# Fitting an antibody to a glutathione peroxidase surface

How do you bind a surface that mixes acidic side chains, basic loops and greasy patches? Each polar group we bury gives up water and needs a partner in return, while each hydrophobic group has to fit without displacing its neighbours. That is the problem posed by our target, a glutathione peroxidase from Oceanospirillaceae, or possibly one domain of it.

Here is the target: MSDKPELPNQLSVNPKSKFYAEEYFEHEIGIRLNGKERNDVEEYCISEGWVKISSPVAKDRFGRPMLVKLKGTVEAYYK

And here is our starting antibody Fv: VH: EVQLVESGGGLVKPGGSLKLSCAASGFDFGWNYMSWVRQTPEKRLEWVAMINIDGSFSYYPDSVKGRFTISRDNAKNTLYLQMSSLRSEDTAMYYCARQRGTTYIDYWGQGTLVTVSA VL: DIQMTQSPASQSASLGESVTITCLASQTIGNEVAWYQQKPGKSPQLLIYAADKLADGVPSRFSGSGSGTKFSFKISSLQAEDFVSYYCQQYLSAYETFGGGTKLEIK

Structure prediction before any mutation:
């Protein structure tokens, strides 16, 4: 019996997102963008080919970092 | 099973320093925001630090800004709080917390007691 | 700074009764409120988020409501284990704040 569900096309760490799904965070997930591992991905979408990361400089009026979309080939896997 | 285990609390004189650690297990530590929340002897809850998934951003209320530093080591699944210039009003139980993005806390550790007294 | 004013600070009630605890925010915060339970000698535990959504495993006798600035937390049909402390929290701002707490005591 498999103990790791198949990773979805799109997943977010933000509980306000409709792509937030708590069951996927029980196991360590790796994300690559254009073949390079990233540790700063807050949301990904494989079919549309992007990741979202926190902006290093921009924050909204409530202090939350604004997200920046980076396009490319996205791979998600269990480590 | 999610576990958050704090350590490093103790008795310290005003002006002193302490470093708290929080060992995390049972979840993907590197894909979770983390925070420190303290509970005063009067039972008030006060958020004191939050850190994003890779440690590139950290947040502090004015009461501790410049004195406290949150950090994380994702390879060791460990969260830290470096406290300096400690004051008597910093006396509290310090909880390590799993933060859902910049929103609510869904899991709290057991706490570690910090007492600042002459 | 968003202040959360929680009332009452303490409340007595009997088994089987219902109680309501209130938090008032100093500015509108939409539905960005969580409620926590804290048993003596233990850390807080999440009960409700987004003002009215129950966390997994939380009994249905707990409920939340409100939007904007006024938020209510209700326990229906009080059981012995419910006579503990409760806290609200706003998370509209990354600079999060908690209410002062409510201790619920058995009559």
């Amino acid at each position: 019996m498999s103990d790791k569900p198949e990773l979805p096309n799109q997943l977010s760490v933000n509980p306000k997102s409709k792509f937030y799904a708590e069951e996927y965070f029980e196991h360590e997930i790796g994300i690559r963008l254009n073949g390079k591992e990233r540790n700063d991905v807050e949301e990904y979408c494989i079919s549309e080919g992007w990741v979202k990361i926190s902006s290093p400089v921009a924050k909204d009026r409530f202090g939350r970092p604004m997200l920046v979309k980076l396009k490319g080939t996205v791979e998600a896997y269990y480590k | 099973e999610v576990q958050l285990v704090e350590s490093g609390g103790g008795l310290v004189k005003p002006g002193g320093s302490l470093k708290l650690s929080c060992a995390a297990s049972g979840f993907d530590f590197g894909w979770n925001y983390m925070s420190w929340v303290r509970q005063t002897p009067e039972k008030r809850l006060e958020w004191v630090a939050m850190i994003n998934i890779d440690g590139s951003f950290s947040y502090y209320p004015d009461s501790v800004k410049g004195r406290f530093t949150i950090s994380r080591d994702n390879a060791k699944n460990t969260l830290y709080l470096q406290m300096s210039s400690l004051r008597s009003e910093d006396t509290a139980m310090y909880y390590c917390a799993r933060q859902r993005g910049t929103t609510y806390i869904d899991y709290w550790g057991q706490g570690t007691l910090v007492t600042v007294s002459a | 700074d968003i202040q959360m004013t929680q009332s009452p600070a303490s409340q007595s009630a009997s088994l089987g009764e219902s109680v309501t605890i209130t938090c008032l925010a100093s500015q509108t915060i939409g539905n960005e409120v969580a409620w926590y339970q804290q048993k003596p000698g233990k850390s807080p535990q999440l009960l409700i988020y987004a003002a009215d959504k129950l966390a997994d495993g939380v009994p249905s006798r707990f409920s939340g409501s409100g939007s904007g600035t006024k938020f209510s937390f209700k326990i229906s049909s009080l059981q012995a284990e419910d006579f503990v402390s409760y806290y609200c929290q706003q998370y509209l701002s990354a600079y999060e704040t908690f209410g002062g707490g409510t201790k619920l005591e058995i009559k």

The structures and binding effects may look plausible, but all are computed, not measured. Numbering runs sequentially along each chain, not by an antibody scheme. Binder residues carry VH or VL, and unprefixed residues belong to the target. At each step, a script makes a few swaps in the best design so far.

## Contacts with E42, K16 and R64

We begin with VH Y33F, VL Y91F and VL L92G. VH Y33 hydrogen-bonds to the target's E42, both VL residues bond to R64 through their backbones, and VL L92 also rests on F62. We examine binding for this variant, and the prediction is a large loss relative to the start. No reliable pose emerges. Removing a hydroxyl from E42 and a leucine from F62 could each be costly, but we cannot separate them.

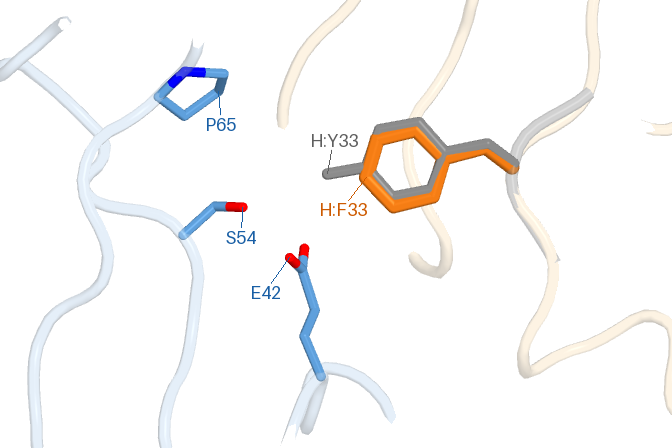
VH Y33F beside the target's E42, S54 and P65, with the old side chain gray, the new one orange and target residues blue. Only one of the repeated predictions is pictured each time, with dashes for its possible hydrogen bonds; the description keeps to bonds found in a majority of the models.

Next come VH G26S and VL E32L. The glycine only grazes E26, while the glutamate forms a salt bridge with K16. Predicted binding after these swaps is much weaker. Again the model cannot place the antibody with confidence. Leucine cannot pair with lysine's charge, which is a plausible cause, though the serine may contribute.

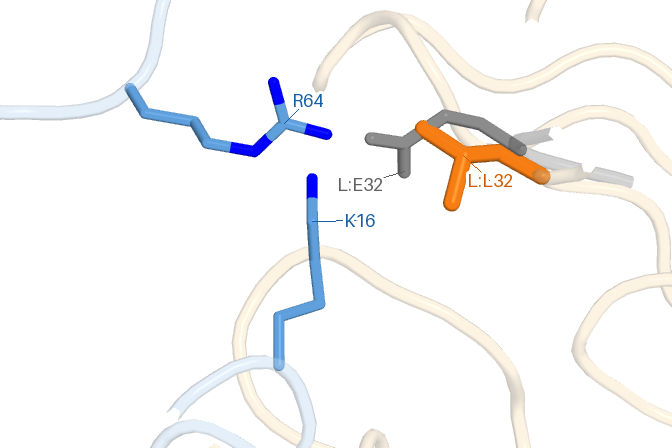
VL E32L with the target's K16 and R64.

## The backbone contacts of CDR-H1 and CDR-L3

Now take VH D28G and VL A94I. The aspartate lies against F25, H27 and E28 and bonds to the backbones of F25 and I29. The alanine touches G63 and makes a backbone bond with F62. For this variant, predicted affinity rises sharply, and we keep both swaps.

The bonds to F25 and F62 survive, and VL I94 also reaches R64. VH F29 gains a backbone bond to E28, while VH W31 trades its bond to the V41 backbone for one to I29. Glycine probably lets the loop settle and removes a negative charge near E28, but the isoleucine's extra packing may matter too.

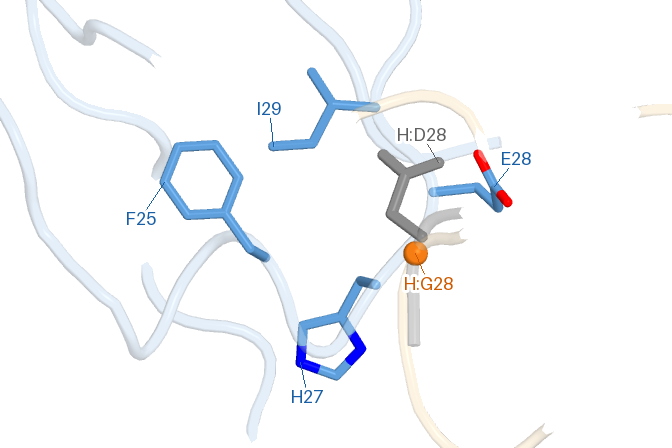
VH D28G with the target's F25, H27, E28 and I29.

Our next step pairs VL E32D with VL L92I. The old residues meet K16 and the F62–R64 loop, respectively. Testing binding here gives a predicted gain over the best design so far, so both go forward. The shorter acid keeps the salt bridge, isoleucine keeps leucine's contacts, and VH T102 and VL Y91 regain hydrogen bonds to R64. Perhaps the same chemistry in a different shape seats this loop better.

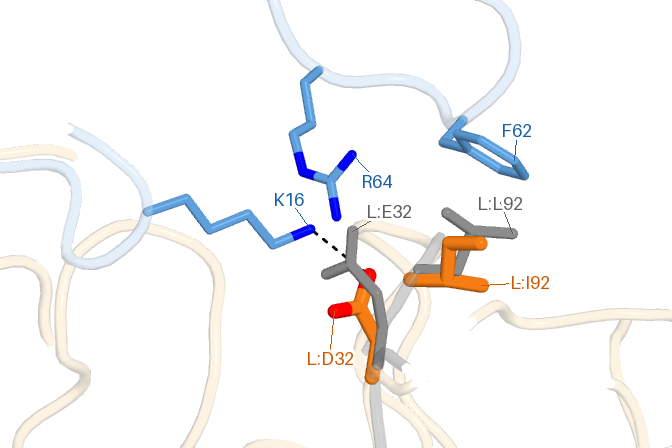
VL L92I and VL E32D with the target's K16, F62 and R64.

## Around E42 and S54

Consider VH Y33S with VH F57Y. The tyrosine bonds to E42, and the phenylalanine lies across S54, S55 and P56. Modelled binding after this pair is weaker. VH Y57 adds bonds to the S54 and S55 backbones, but VH S33 makes no lasting contact. Serine has a hydroxyl, yet apparently lacks the reach to deliver it.

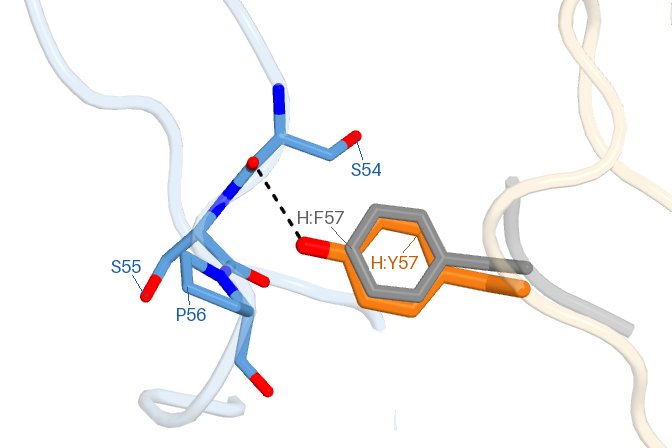
VH F57Y with the target's S54, S55 and P56.

Then we have VH Y33L, VH N52S and VH I53P. The tyrosine holds E42, the asparagine skims it, and the isoleucine leans on D40. Expected affinity falls steeply. None of the new residues keeps a steady hold on the target. Leaving E42 without its partner is a likely cost, and proline may also distort CDR-H2.

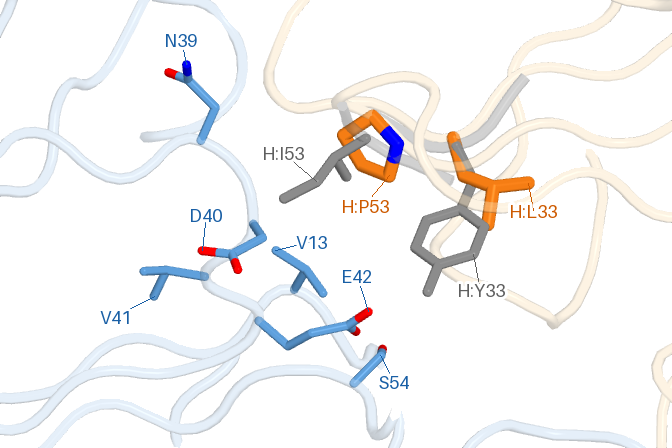
VH I53P and VH Y33L near the target's D40, V41 and E42.

## The acidic stretch from E22 to E28

Here the swaps are VH F27D and VH R100V. The phenylalanine brushes F25, E26 and E28, while the arginine bonds to Y20 and pairs with E22. When we examine binding, the predicted result is a loss. Valine sits against P15 and Y20 but cannot replace those polar bonds, and the aspartate, now touching H27, lies close to E28. Both swaps seem poorly matched to an acidic surface.

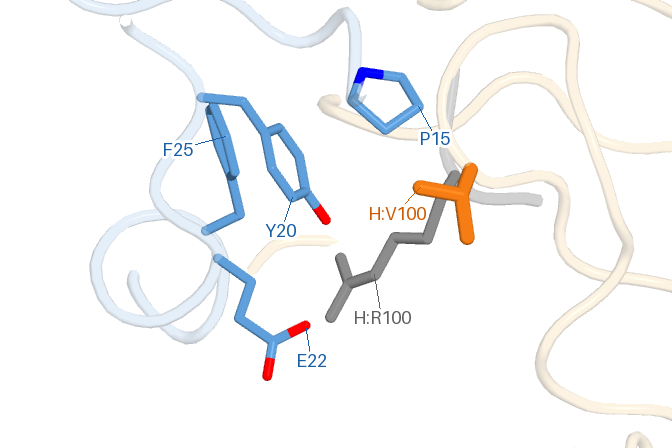
VH R100V with the target's P15, Y20, E22 and F25.

Now try VH F27H with VL I94L. The phenylalanine has only those glancing contacts, while the isoleucine covers G63 and R64 and bonds to the F62 backbone. Computed binding after these swaps is far weaker. Leucine keeps the packing but loses the backbone bond. Histidine hardly reaches E28, and VH G28 and VH F29 lose their backbone bonds too. A residue with little direct contact may still shape its loop, although either swap could be responsible.

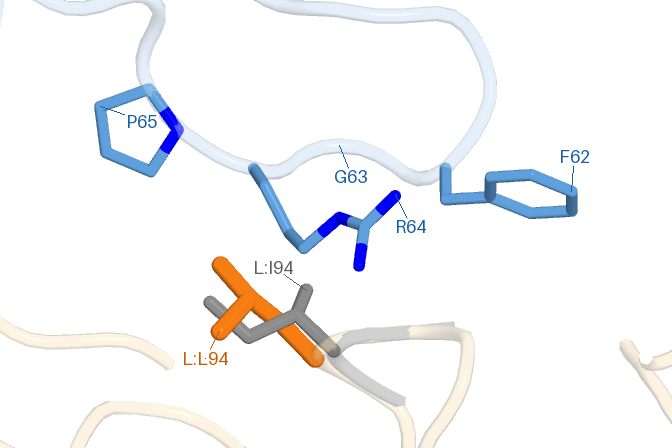
VL I94L with the target's F62, G63, R64 and P65.

## CDR-H2 and its neighbours

We turn to VH D54Q and VH Y104I. The aspartate touches N39 and D40, close to the latter's negative charge, and the tyrosine just reaches P15. Predicted affinity drops a long way. Glutamine keeps the contacts and removes the like charge, while isoleucine loses touch with the target. These contacts do not explain so large a loss.

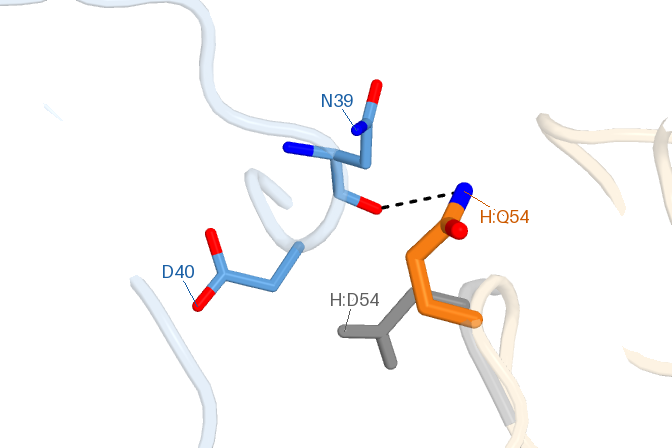
VH D54Q with the target's N39 and D40.

The next step combines VH G30K, VH F57L and VL S93W. The glycine's backbone bonds to E28, the phenylalanine covers S54 through P56, and the serine grazes F62 and R64. For binding, the model returns a loss relative to the best design so far. Lysine bonds to N39 but approaches the positive K79, leucine touches only P65, and tryptophan rests on F62. VH T102 and VL Y91 lose their bonds to R64. The new contacts apparently do not repay what is given up.

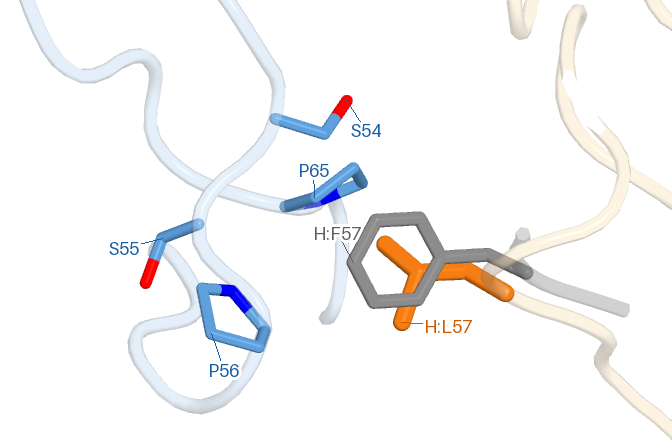
VH F57L with the target's S54, S55, P56 and P65.

Take VH I53L and VH G101S. The isoleucine contacts D40, and the glycine makes only faint contact with V13 and P15. Binding after these swaps is predicted to be stronger, and we carry both forward. Leucine now lies against E42, and serine against V13 and N14, perhaps filling space that glycine left empty. Notice that VH T102 and VL Y91 lose their bonds to R64 here as well, so those bonds seem dispensable.

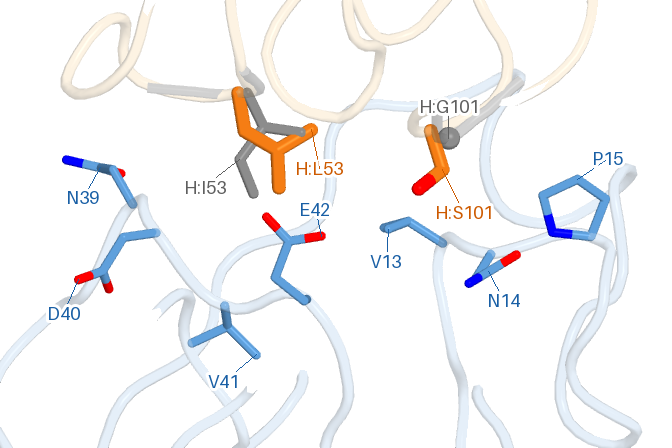
VH I53L and VH G101S with the target's V13, N14, P15, D40 and E42.

## CDR-H1 against E28

Now we pair VH F29K with VH F57Y. The first phenylalanine bonds to E28 through its backbone, and the second lies on S54 and P56. Modelled affinity falls. Tyrosine adds no contact this time, and lysine touches E28 without forming a salt bridge. The backbone bonds from VH positions 29 and 30 to E28 disappear, as does the bridge from VH R100 to E22. The ring of VH F29 may be supporting the loop.

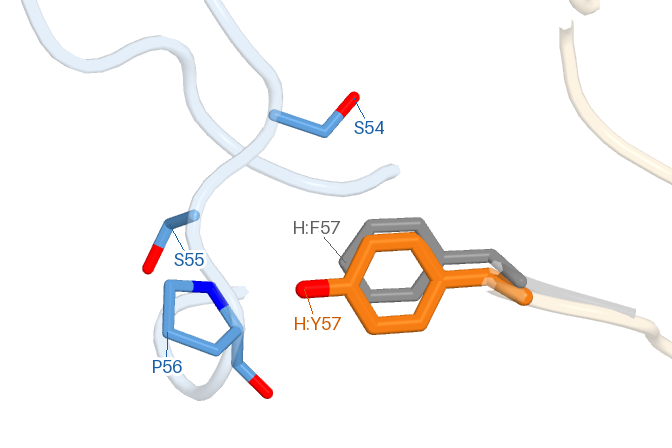
VH F57Y with the target's S54, S55 and P56.

Next are VH G30S, VH N32A and VH D106S. The glycine bonds to E28, the asparagine skims F25, and the aspartate sits near the like-charged E22. Examining binding gives us a predicted gain, and all three stay. VH S30 keeps the backbone bond to E28 and adds one from its hydroxyl, while the other new residues make no steady contact. The added bond and the relief of repulsion could both help.

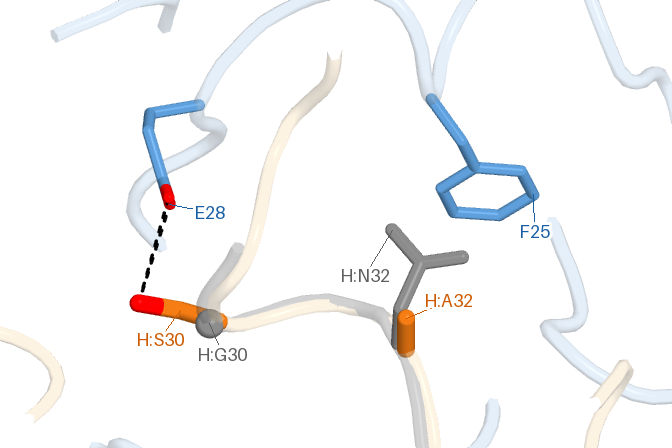
VH G30S and VH N32A with the target's F25 and E28.

Then come VH G28V and VH T102V. The glycine bonds to the F25 backbone, and the threonine lies against R64. Expected binding after this pair is much weaker. VH V102 still touches R64. VH V28 meets E26, H27 and E28, but the bond to F25 goes, along with the neighbouring backbone bonds to E28. A branched side chain probably crowds this close approach.

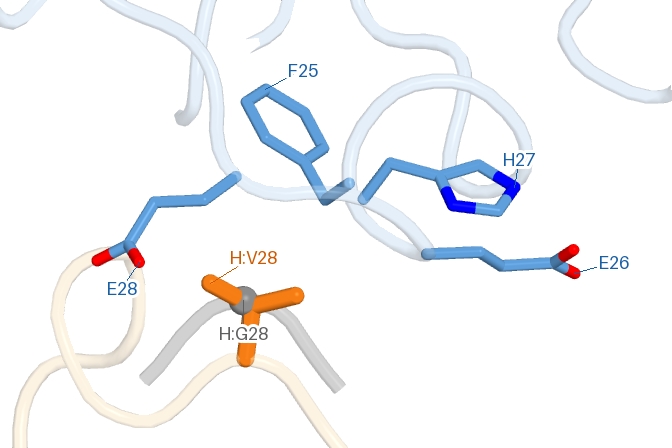
VH G28V with the target's F25, E26, H27 and E28.

## The F62 loop and the P15 patch

Consider VH T102N with VL I92T. Both old residues contact R64, the isoleucine through a backbone bond, and the isoleucine also touches F62. Predicted affinity stays about level, so we keep the existing design. The contacts are unchanged, suggesting that both positions accept a compact, neutral polar residue.

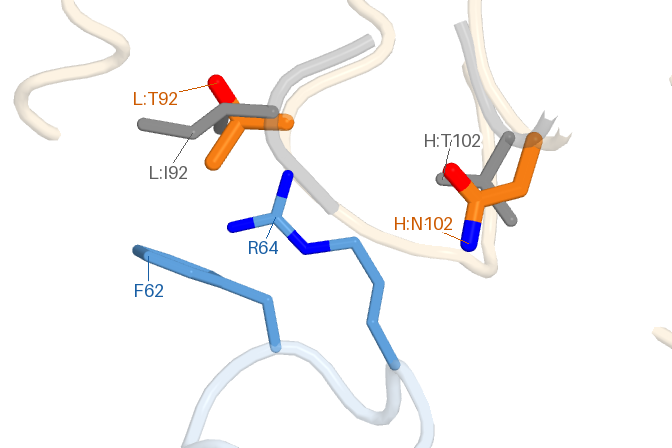
VL I92T and VH T102N with the target's F62 and R64.

Now look at VH G28D and VL I94S. The glycine and isoleucine bond to the backbones of F25 and F62, respectively, and the isoleucine covers G63 and R64. Our computed comparison of binding shows a large loss. Serine bonds to the G63 backbone but gives up the packing. Aspartate regains its bond to I29, and VH W31 recovers earlier contacts, while VH F29 and VH S30 lose their bonds to E28. This roughly reverses our earlier swaps at these positions, again without telling us which matters more.

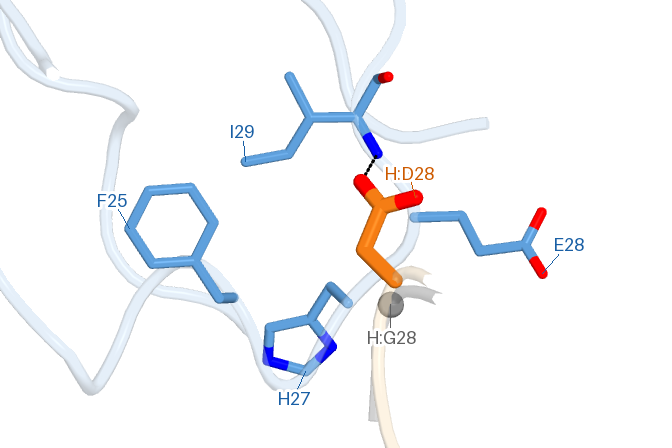
VH G28D with the target's F25, H27, E28 and I29.

Here we have VH T103I and VL I92E. The threonine rests on P15, and the isoleucine contacts F62 and bonds to R64. Predicted binding after these swaps is far weaker. VH I103 reaches K16 as well, and further bonds to R64 appear, but VH S101 leaves V13 and N14. Glutamate keeps the old contacts without forming a salt bridge. Its charge may be costly beside F62, or the larger VH I103 may displace CDR-H3.

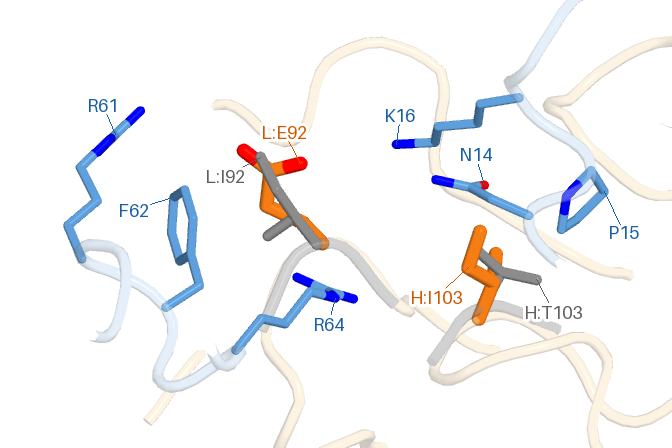
VH T103I and VL I92E with the target's N14, P15, K16, F62 and R64.

Take VH Y33L, VH S101M and VH T103N. The old residues meet E42, the V13–N14 pair and P15, respectively. Modelled affinity falls sharply. Methionine spans V13 and E42, but leucine and asparagine make no steady contact, and VH W31 loses V41. VH R98 gains a salt bridge to E22, which apparently cannot compensate. Once more, losing VH Y33 accompanies a predicted loss, though it is never swapped alone.

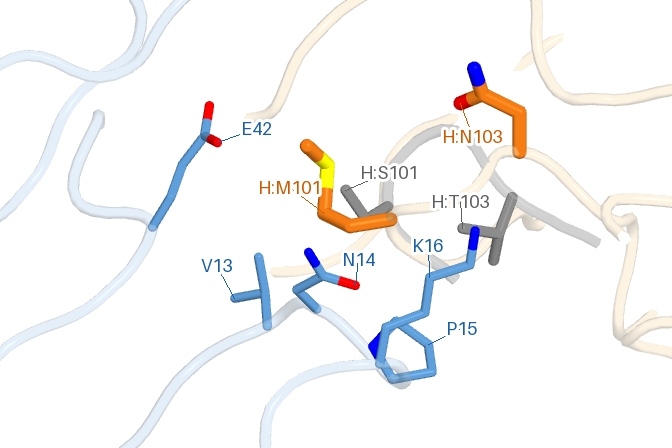
VH S101M and VH T103N with the target's V13, N14, P15, K16 and E42.

## What this surface asks of a binder

Our best design carries VH D28G, G30S, N32A, I53L, G101S and D106S, together with VL E32D, L92I and A94I. Its modelled interface is confident, and it is predicted to bind far better than the start.

Here is its sequence: VH: EVQLVESGGGLVKPGGSLKLSCAASGFGFSWAYMSWVRQTPEKRLEWVAMINLDGSFSYYPDSVKGRFTISRDNAKNTLYLQMSSLRSEDTAMYYCARQRSTTYISYWGQGTLVTVSA VL: DIQMTQSPASQSASLGESVTITCLASQTIGNDVAWYQQKPGKSPQLLIYAADKLADGVPSRFSGSGSGTKFSFKISSLQAEDFVSYYCQQYISIYETFGGGTKLEIK

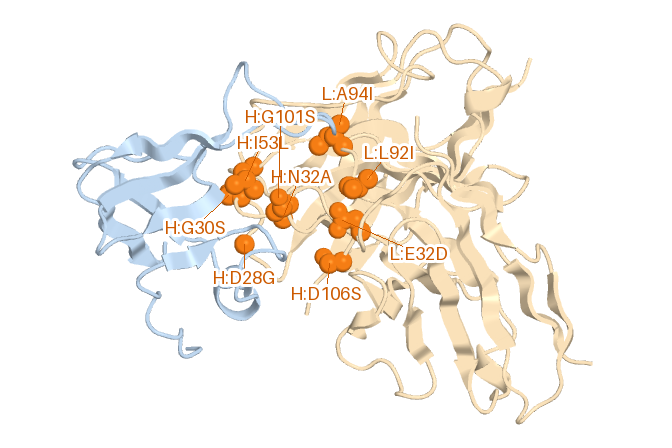
The whole final complex, with the target pale blue, the binder pale orange and side chains that differ from the start as orange spheres.

Because swaps always come in groups, our lessons about single positions are inferences. The predictions favor a CDR-H1 that lies close to the target, with glycine at VH 28, phenylalanine at VH 27 and 29, and serine at VH 30 to bond with E28. VH W31, never swapped, supplies the hydrophobic centre against V13, F25, I29, I31 and V41.

Around that centre, they favor matched polar partners: VH Y33 for E42, VH R100 for Y20 and E22, and a short acid at VL 32 for K16. The packing comes from VH F57 on S54, P56 and P65, small residues at VH 101 and 103 against V13 through P15, and isoleucine at VL 94 on G63 and R64. VL 92 takes isoleucine or threonine.

The predictions argue against bulk at VH 28, a charge at VL 92, acids facing E22 or E28, and removing the partners of E42 and K16. Yet removing a like charge is no guarantee, as VH D54 reminds us, and extra contacts seem worth little when they disturb the backbone bonds to F25, E28 and F62.